# A minibinder against a reactive intermediate/imine deaminase

An arginine on one of the target's helices was the site's most distinctive residue, a positive charge on a largely acidic surface. The target was a reactive intermediate/imine deaminase from Microbacteriaceae, and the binder had 66 residues. All structures and binding outcomes here were computed, and none came from an assay.

Target: MTGPDRSGRPEAVLRRIPAEAEADALSADAVVVAGTVYSTVIPTDEHDELAGSTIESQAEQAIANLDAVLRSAGSDLASIAHLTIHLTDISRDRAGFNAVYREWFPSDRVPVRCAVGVAALARPGMLVELTAIAAVTAPSGR

Starting binder: TLARFKRELARLVDAGDEEAAEELIDEYLDTHPDFVTKYFRRYYANNPNSPFYKAYRAVMERRARQ

Structure prediction before any mutation:
Amino acid sequence: MTGPDRSGRPEAVLRRIPAEAEADALSADAVVVAGTVYSTVIPTDEHDELAGSTIESQAEQAIANLDAVLRSAGSDLASIAHLTIHLTDISRDRAGFNAVYREWFPSDRVPVRCAVGVAALARPGMLVELTAIAAVTAPSGR
Amino acid sequence: TLARFKRELARLVDAGDEEAAEELIDEYLDTHPDFVTKYFRRYYANNPNSPFYKAYRAVMERRARQ
Repeated sequence: MTGPDRSGRPEAVLRRIPAEAEADALSADAVVVAGTVYSTVIPTDEHDELAGSTIESQAEQAIANLDAVLRSAGSDLASIAHLTIHLTDISRDRAGFNAVYREWFPSDRVPVRCAVGVAALARPGMLVELTAIAAVTAPSGR
Repeated sequence: TLARFKRELARLVDAGDEEAAEELIDEYLDTHPDFVTKYFRRYYANNPNSPFYKAYRAVMERRARQ
């Protein structure tokens, strides 16, 4: 007998966003499991192109993309537990990123966060990528 | 821009301003129709009770009657 949980607890269920993967997809936009949302976003615009060449334009787009995907999962920016900020040039771009960040994250609702410099990101000219772990806020609180 | 669309839509939905949310979606359907429809299908097709999706559906139903 395998899996003899007499408490009747279900096995872990992952909910993917989108629910149906596109052909050749390597990642979901978000995964929800046990009331927790996992997501990573890049600063792509309506044309699937990087949003400008400055850290300010890319940060604005990446944070907006993150809030949108989190809200589709029943979460939002205020519900982020942990945020990792990957910068291709942290010494140049940390201050510009933080200036945009403050417009989106009021001081009484900030996540645990880590900003790291990385050698490169997946697209040429991409300055920032965001990884978030967030709580589902509406129905998970049951 | 798309960042502005996402930020403003979230603000209007949070405020409960359904009419303004619909007007914003309607405006962006005029300028970026393929993106807007793909965005709502991708993120909200399986979440019909979301106020985001309800606003989108109201606009699409109104447009279908025109």

Each variant made swaps in the working design, the best binder so far, and was compared with it.

## Helix 3 and the target's strands

The first variant was Y43F+F52L. Binder Tyr43 lay against target Ile17, Val69 and Ser72 and hydrogen-bonded to Asp29, while binder Phe52 rested on that arginine, target Arg71. Under this variant, the predicted interaction was strongly disfavoured. No reliable binding position emerged, leaving the cause open.

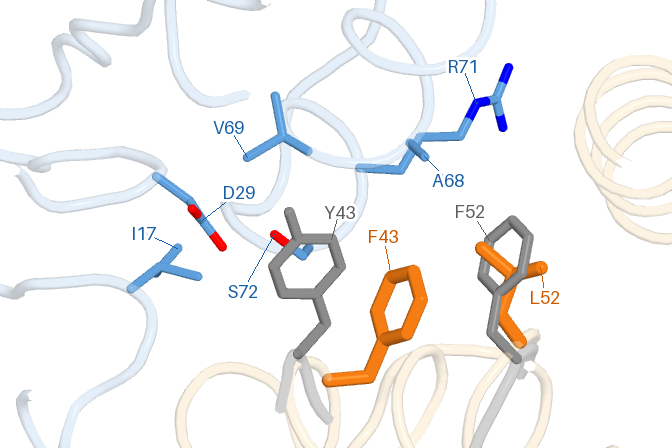
Y43F+F52L near target Asp29 and Arg71, with old side chains gray, new ones orange and target residues blue. The close-ups each come from a single predicted structure, whose polar contacts are dashed; the discussion ignores those that don't recur across predictions.

A3S+Y43F again removed the tyrosine hydroxyl and also changed Ala3, which touched target Glu60 and Gln61 from helix 1. Predicted affinity fell steeply, again without a dependable complex to inspect.

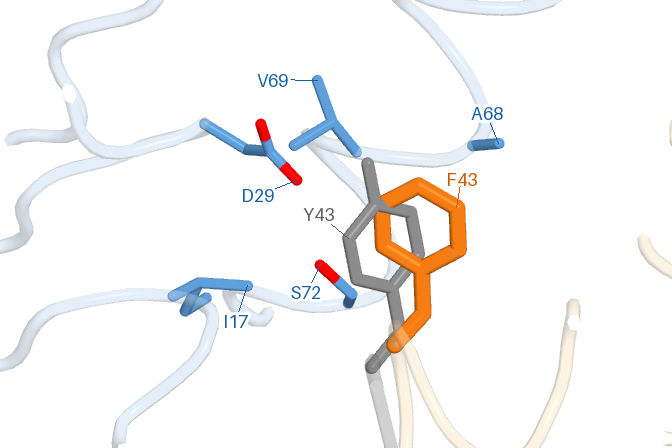
Y43F beside target Ile17, Asp29 and Val69.

L2S+A3F+Y43F+N46A added changes at Leu2, which touched target Asp45 and Glu46, and loop residue Asn46, which grazed target Ala19. According to the prediction, the binder held the target about as well as before, and the starting design stayed. Binder Ser2 hydrogen-bonded to target Glu46 and Gln61, while Phe43 kept the ring's packing. The new bonds may have offset the lost one to Asp29.

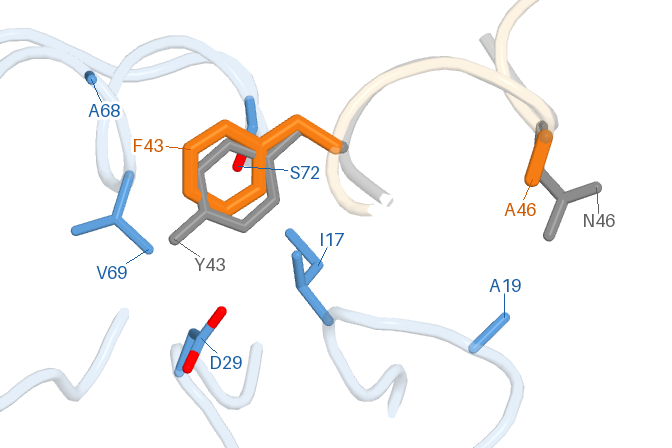
Y43F+N46A near target Ala19, Asp29 and Val69.

## Helix 1 against the target's helices

K6R+Y44R replaced Lys6, which lay over target Ala64 and Ala68 and hydrogen-bonded to Asn65, and Tyr44, which touched target Ser72. With these swaps, the modelled complex was far less stable. Its geometry was uncertain, though a new arginine near target Arg71 might have been repelled.

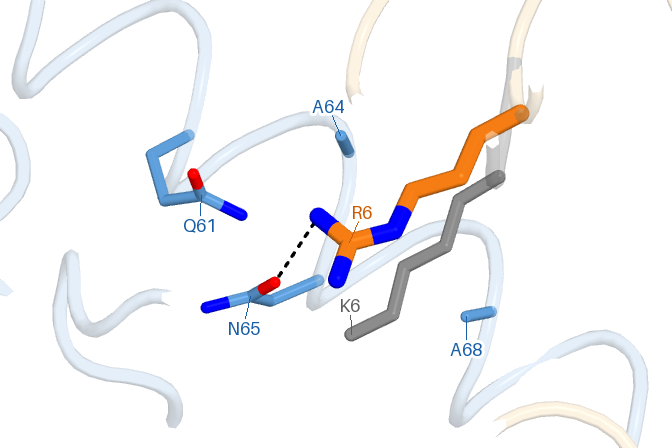
K6R beside target Ala64, Asn65 and Ala68.

R7H+D14E+F35M+F52Y altered Arg7, which paired with target Glu60 and packed on Trp104, and Asp14, which paired with target Arg71. It also replaced the phenylalanines against target Glu46 and Arg71. The computed interaction was heavily disfavoured. No trustworthy structure resulted, but a shorter, mostly neutral histidine would be a poor partner for Glu60.

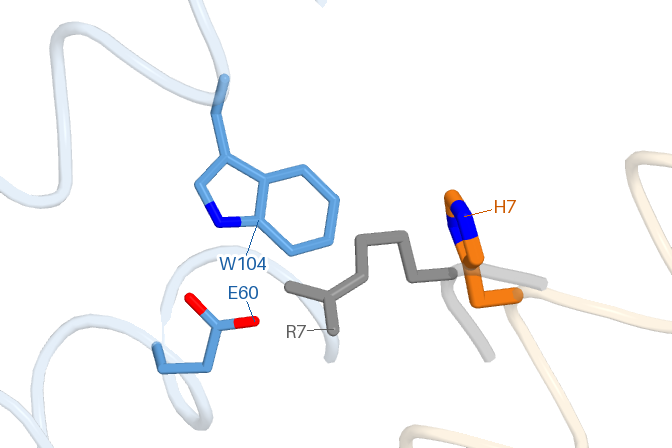
R7H beside target Glu60 and Trp104.

L2H+A3K+R7I+D14E changed the same salt-bridging residues along with Leu2 and Ala3, near target Glu46 and Gln61. Predicted affinity dropped sharply. The binder could not be placed with confidence, and no single swap could be blamed.

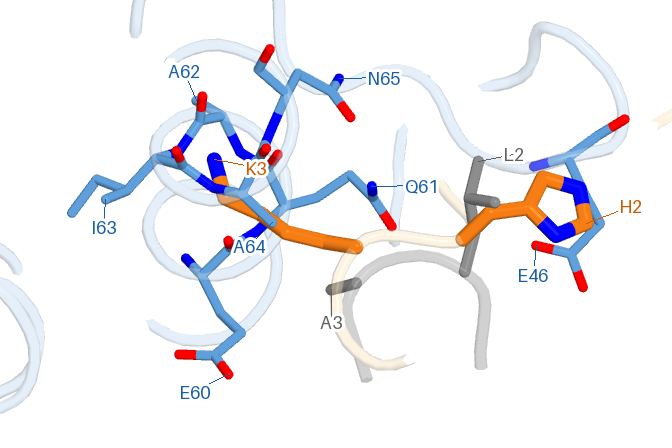
A3K+L2H, laid onto the earlier design's pose, near target Glu46, Glu60 and Gln61.

T1S+K6L changed Thr1, which had no lasting contact, and the lysine over target Ala64 and Ala68. According to the prediction, the binder became far better at holding the target, and this became the working design. Binder Leu6 covered both alanines without bonding to Asn65, Ser1 brushed target Glu46, and the Leu2 backbone hydrogen-bonded to Glu46. Methyl groups probably suited leucine better than a charged lysine, although the swaps were not separated.

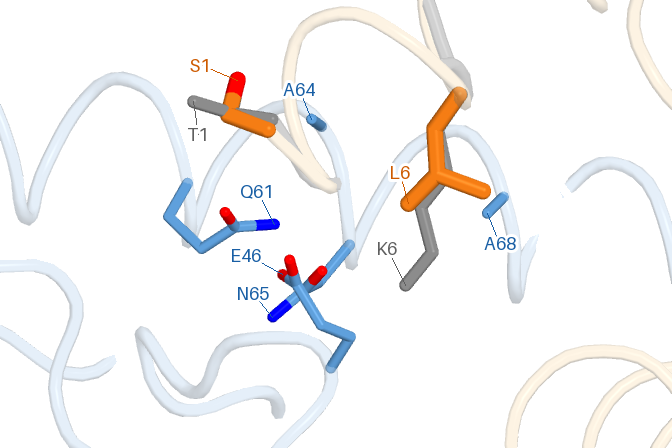
K6L+T1S near target Glu46, Ala64 and Ala68.

## Helix 3 and the acidic loops

In S1A+F35L+Y39L+R42I, binder Ser1 and Phe35 had touched target Glu46, and Tyr39 had grazed Ala68. Binder Arg42 had packed on target Pro18 and formed salt bridges with Glu22 and Asp29. With these swaps, the modelled complex was much less stable. Ile42 kept only the proline contact, and binder His32 left Glu46. Stripping the acids of their positive partner was a likely cost.

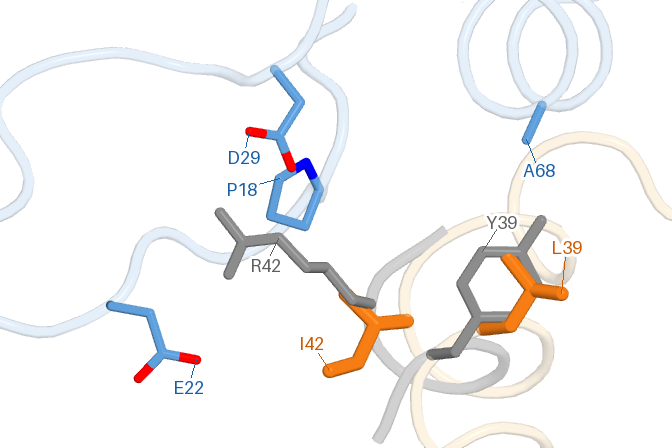
R42I+Y39L near target Pro18, Glu22, Asp29 and Ala68.

F35V+Y43H shrank the side chains against target Glu46 and the Ile17 and Val69 patch. Under this variant, the predicted interaction was strongly disfavoured. Binder His43 still bonded to target Asp29 but no longer packed on it, and His32 lost its bond to Glu46. The smaller residues may have filled the interface less well.

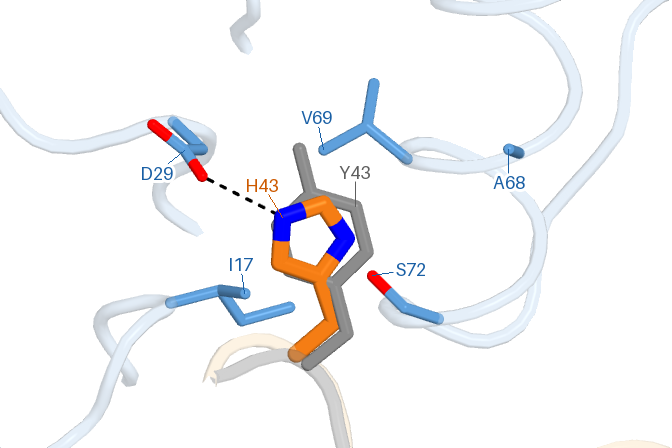
Y43H beside target Ile17, Asp29 and Val69.

A20G+F35W changed Ala20, off the interface in helix 2, and the ring against target Glu46. Predicted affinity went up, and both swaps were kept. Binder Trp35 packed on Glu46, while the Leu2 backbone bond disappeared. The broader ring may have covered the glutamate better, but the contacts did not explain the gain.

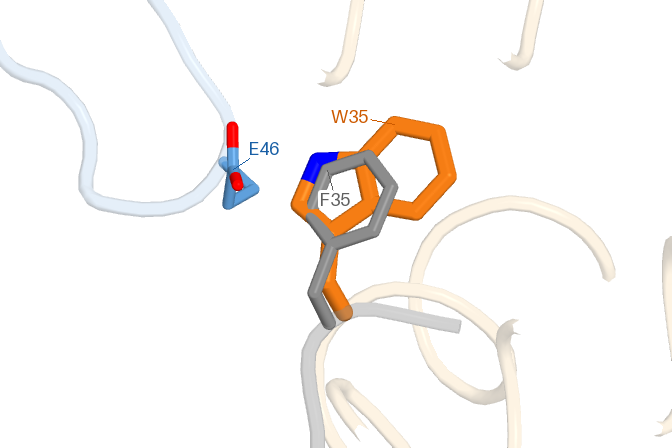
F35W beside target Glu46.

## Helix 1 and its neighbours

A3I+R7Q+R42M+N47D replaced Ala3 beside target Gln61, both arginines that paired with target acids, and Asn47, which skimmed target Ser72. According to the prediction, the binder became far worse at holding the target. It shifted, bringing Ile3 onto target Ile63, Ala64 and Trp104 and pulling Leu2 away. Neither Gln7 nor Met42 could form a salt bridge, which plausibly loosened the original placement.

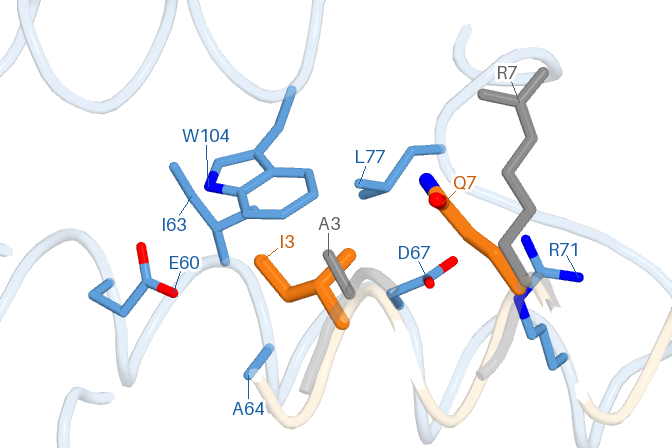
A3I+R7Q, with the old binder laid onto the new pose, near target Glu60, Ile63 and Trp104.

L2E+F52M changed the leucine against target Asp45, Glu46 and Gln61 and the ring on Arg71. With these swaps, the modelled complex was far less stable. Binder Glu2 bonded to Gln61 but sat close to Glu46, where like charges probably repelled, and Met52 only skimmed Arg71.

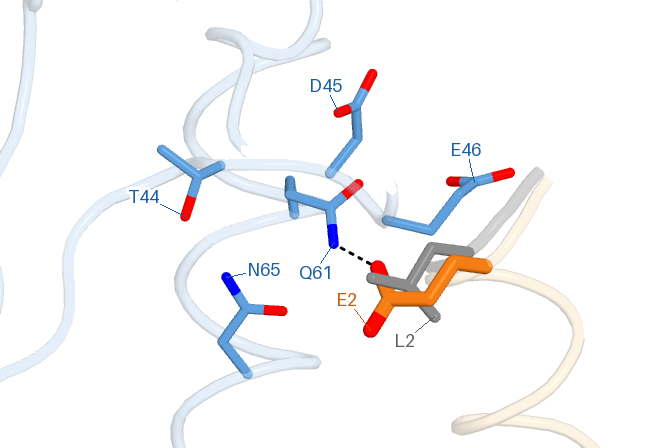
L2E beside target Asp45, Glu46 and Gln61.

L6S+A10Q put polar residues in place of Leu6, over the target's alanines, and Ala10, against target Arg71. The computed interaction was heavily disfavoured. No credible complex emerged, but serine would presumably have left the alanines poorly covered.

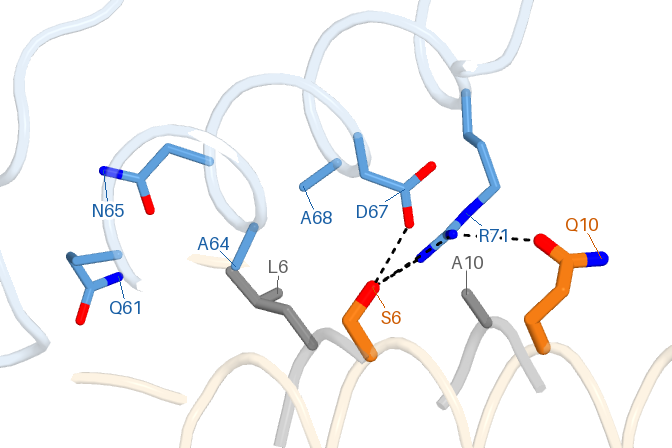
L6S+A10Q near target Ala64, Ala68 and Arg71.

L2S+Y28M+Y44W+F52Y changed Leu2 and Tyr28 near target Glu46, Tyr44 on Ser72, and Phe52 on Arg71. Predicted affinity rose, and this became the working design. Binder Ser2 hydrogen-bonded to target Gln61 and to the side chain and backbone of Glu46, which Met28 merely brushed. Binder Trp44 packed on both Ser72 and Arg71, and Tyr52 hydrogen-bonded to Arg71. Hydroxyls and a broad ring seemed suited to these polar partners, though no swap could be credited alone.

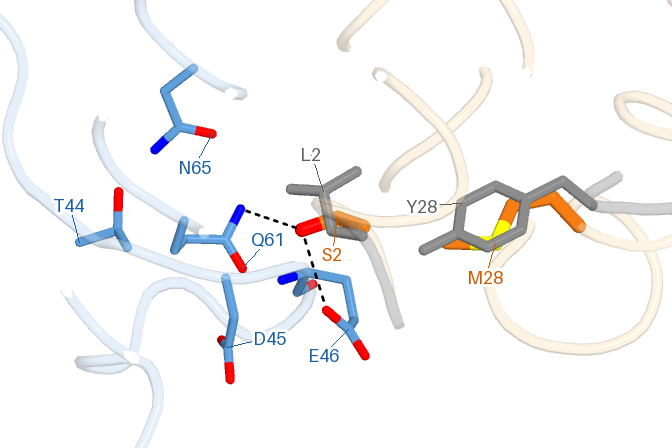
L2S+Y28M near target Asp45, Glu46 and Gln61.

## The charged flanks

R7L+R42L replaced the arginines paired with target Glu60 and with Glu22 and Asp29. According to the prediction, the binder became much worse at holding the target. It found no reliable position, consistent with leucine being unable to answer those acids.

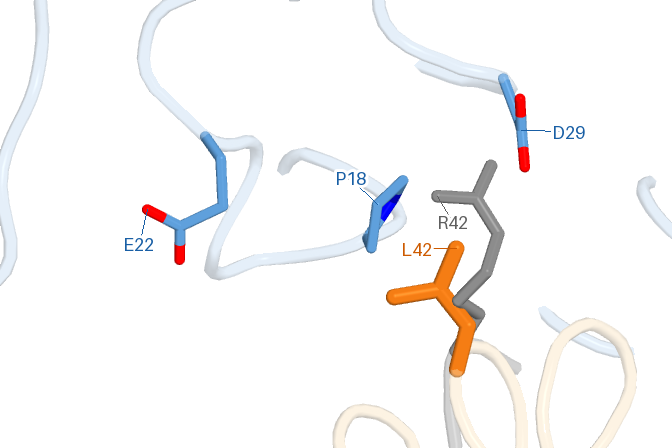
R42L beside target Pro18, Glu22 and Asp29.

A3Y+D14W enlarged the alanine against target Glu60 and Gln61 and removed the aspartate paired with Arg71. With these swaps, the modelled complex was less stable. Binder Tyr3 kept the alanine's neighbours, but Trp14 only grazed target Arg142. Binder Arg7 also lost its bridge to Glu60, and Tyr52 its bond to Arg71, so fewer polar pairings likely explained the decline.

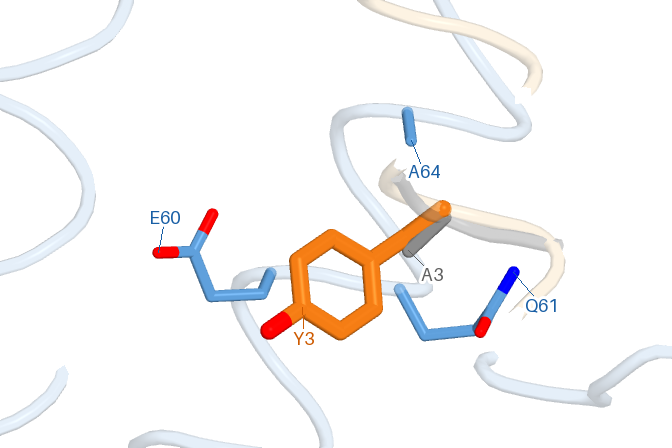
A3Y beside target Glu60, Gln61 and Ala64.

S2Y+A10K replaced the serine bonded to target Glu46 and Gln61 and the alanine against Arg71. Under this variant, the predicted interaction was strongly disfavoured. Binder Tyr2 packed without the serine's hydrogen bonds, while Lys10 reached target Asp67 but brought its positive charge close to Arg71. Either change could have hurt.

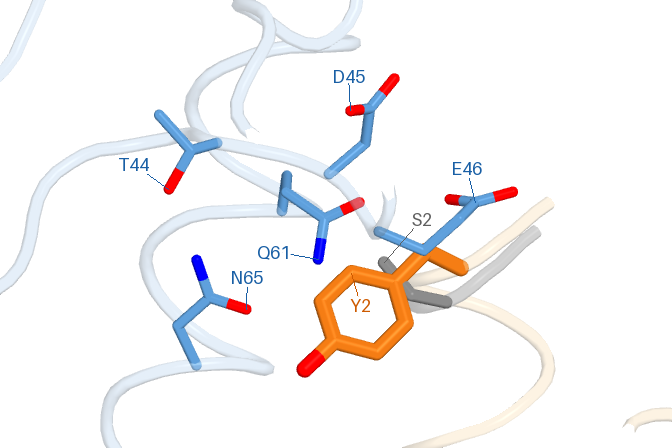
S2Y beside target Asp45, Glu46 and Gln61.

K38Q+R42Q+Y43Q+Y52D changed Lys38 and Arg42 near target Glu22, Tyr43 on the Ile17 and Val69 patch, and Tyr52 at Arg71. Predicted affinity fell steeply. Binder Gln42 hydrogen-bonded to Glu22, Gln43 bonded to target Asp29 and Ser72, and Asp52 paired with target Arg142. These links apparently could not replace the arginine's salt bridges and the ring's packing.

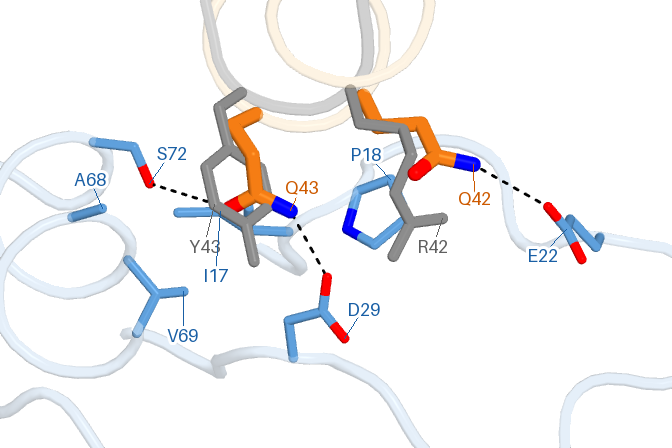
Y43Q+R42Q near target Ile17, Glu22, Asp29 and Val69.

## The whole interface

The best design carried T1S+L2S+K6L+A20G+Y28M+F35W+Y44W+F52Y. It was predicted to bind far better than the starting binder, with a confidently modelled interface.

Final binder: SSARFLRELARLVDAGDEEGAEELIDEMLDTHPDWVTKYFRRYWANNPNSPYYKAYRAVMERRARQ

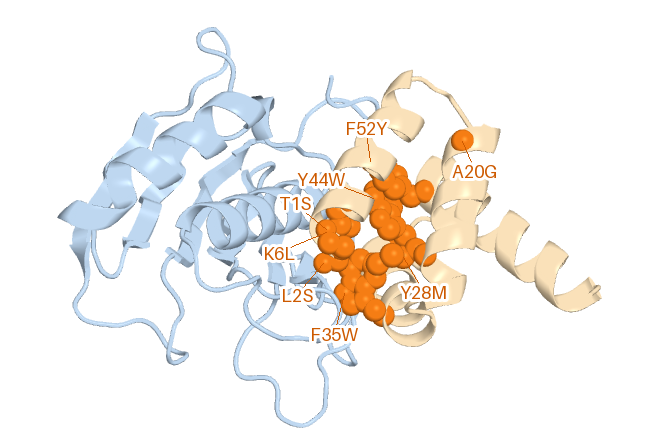
The final complex, with the target pale blue, the binder pale orange and side chains that differ from the start as orange spheres.

Although the swaps always came in groups, the predictions favoured a nonpolar core with complementary charges around it. At the core, they favoured leucine at binder position 6 over target Ala64 and Ala68, and tyrosine at 43 against Ile17, Val69 and Asp29. They favoured arginine at 7 for target Glu60, and at 42 for Glu22 and Asp29. Target Arg71 was best met by alanine at 10, aspartate at 14, tryptophan at 44 and tyrosine at 52, and target Glu46 by serine at 2 and tryptophan at 35.

The predictions argued against neutralising either binder arginine, shrinking the side chains at 6, 35 or 43, and placing an acid beside target Glu46 or a base beside target Arg71.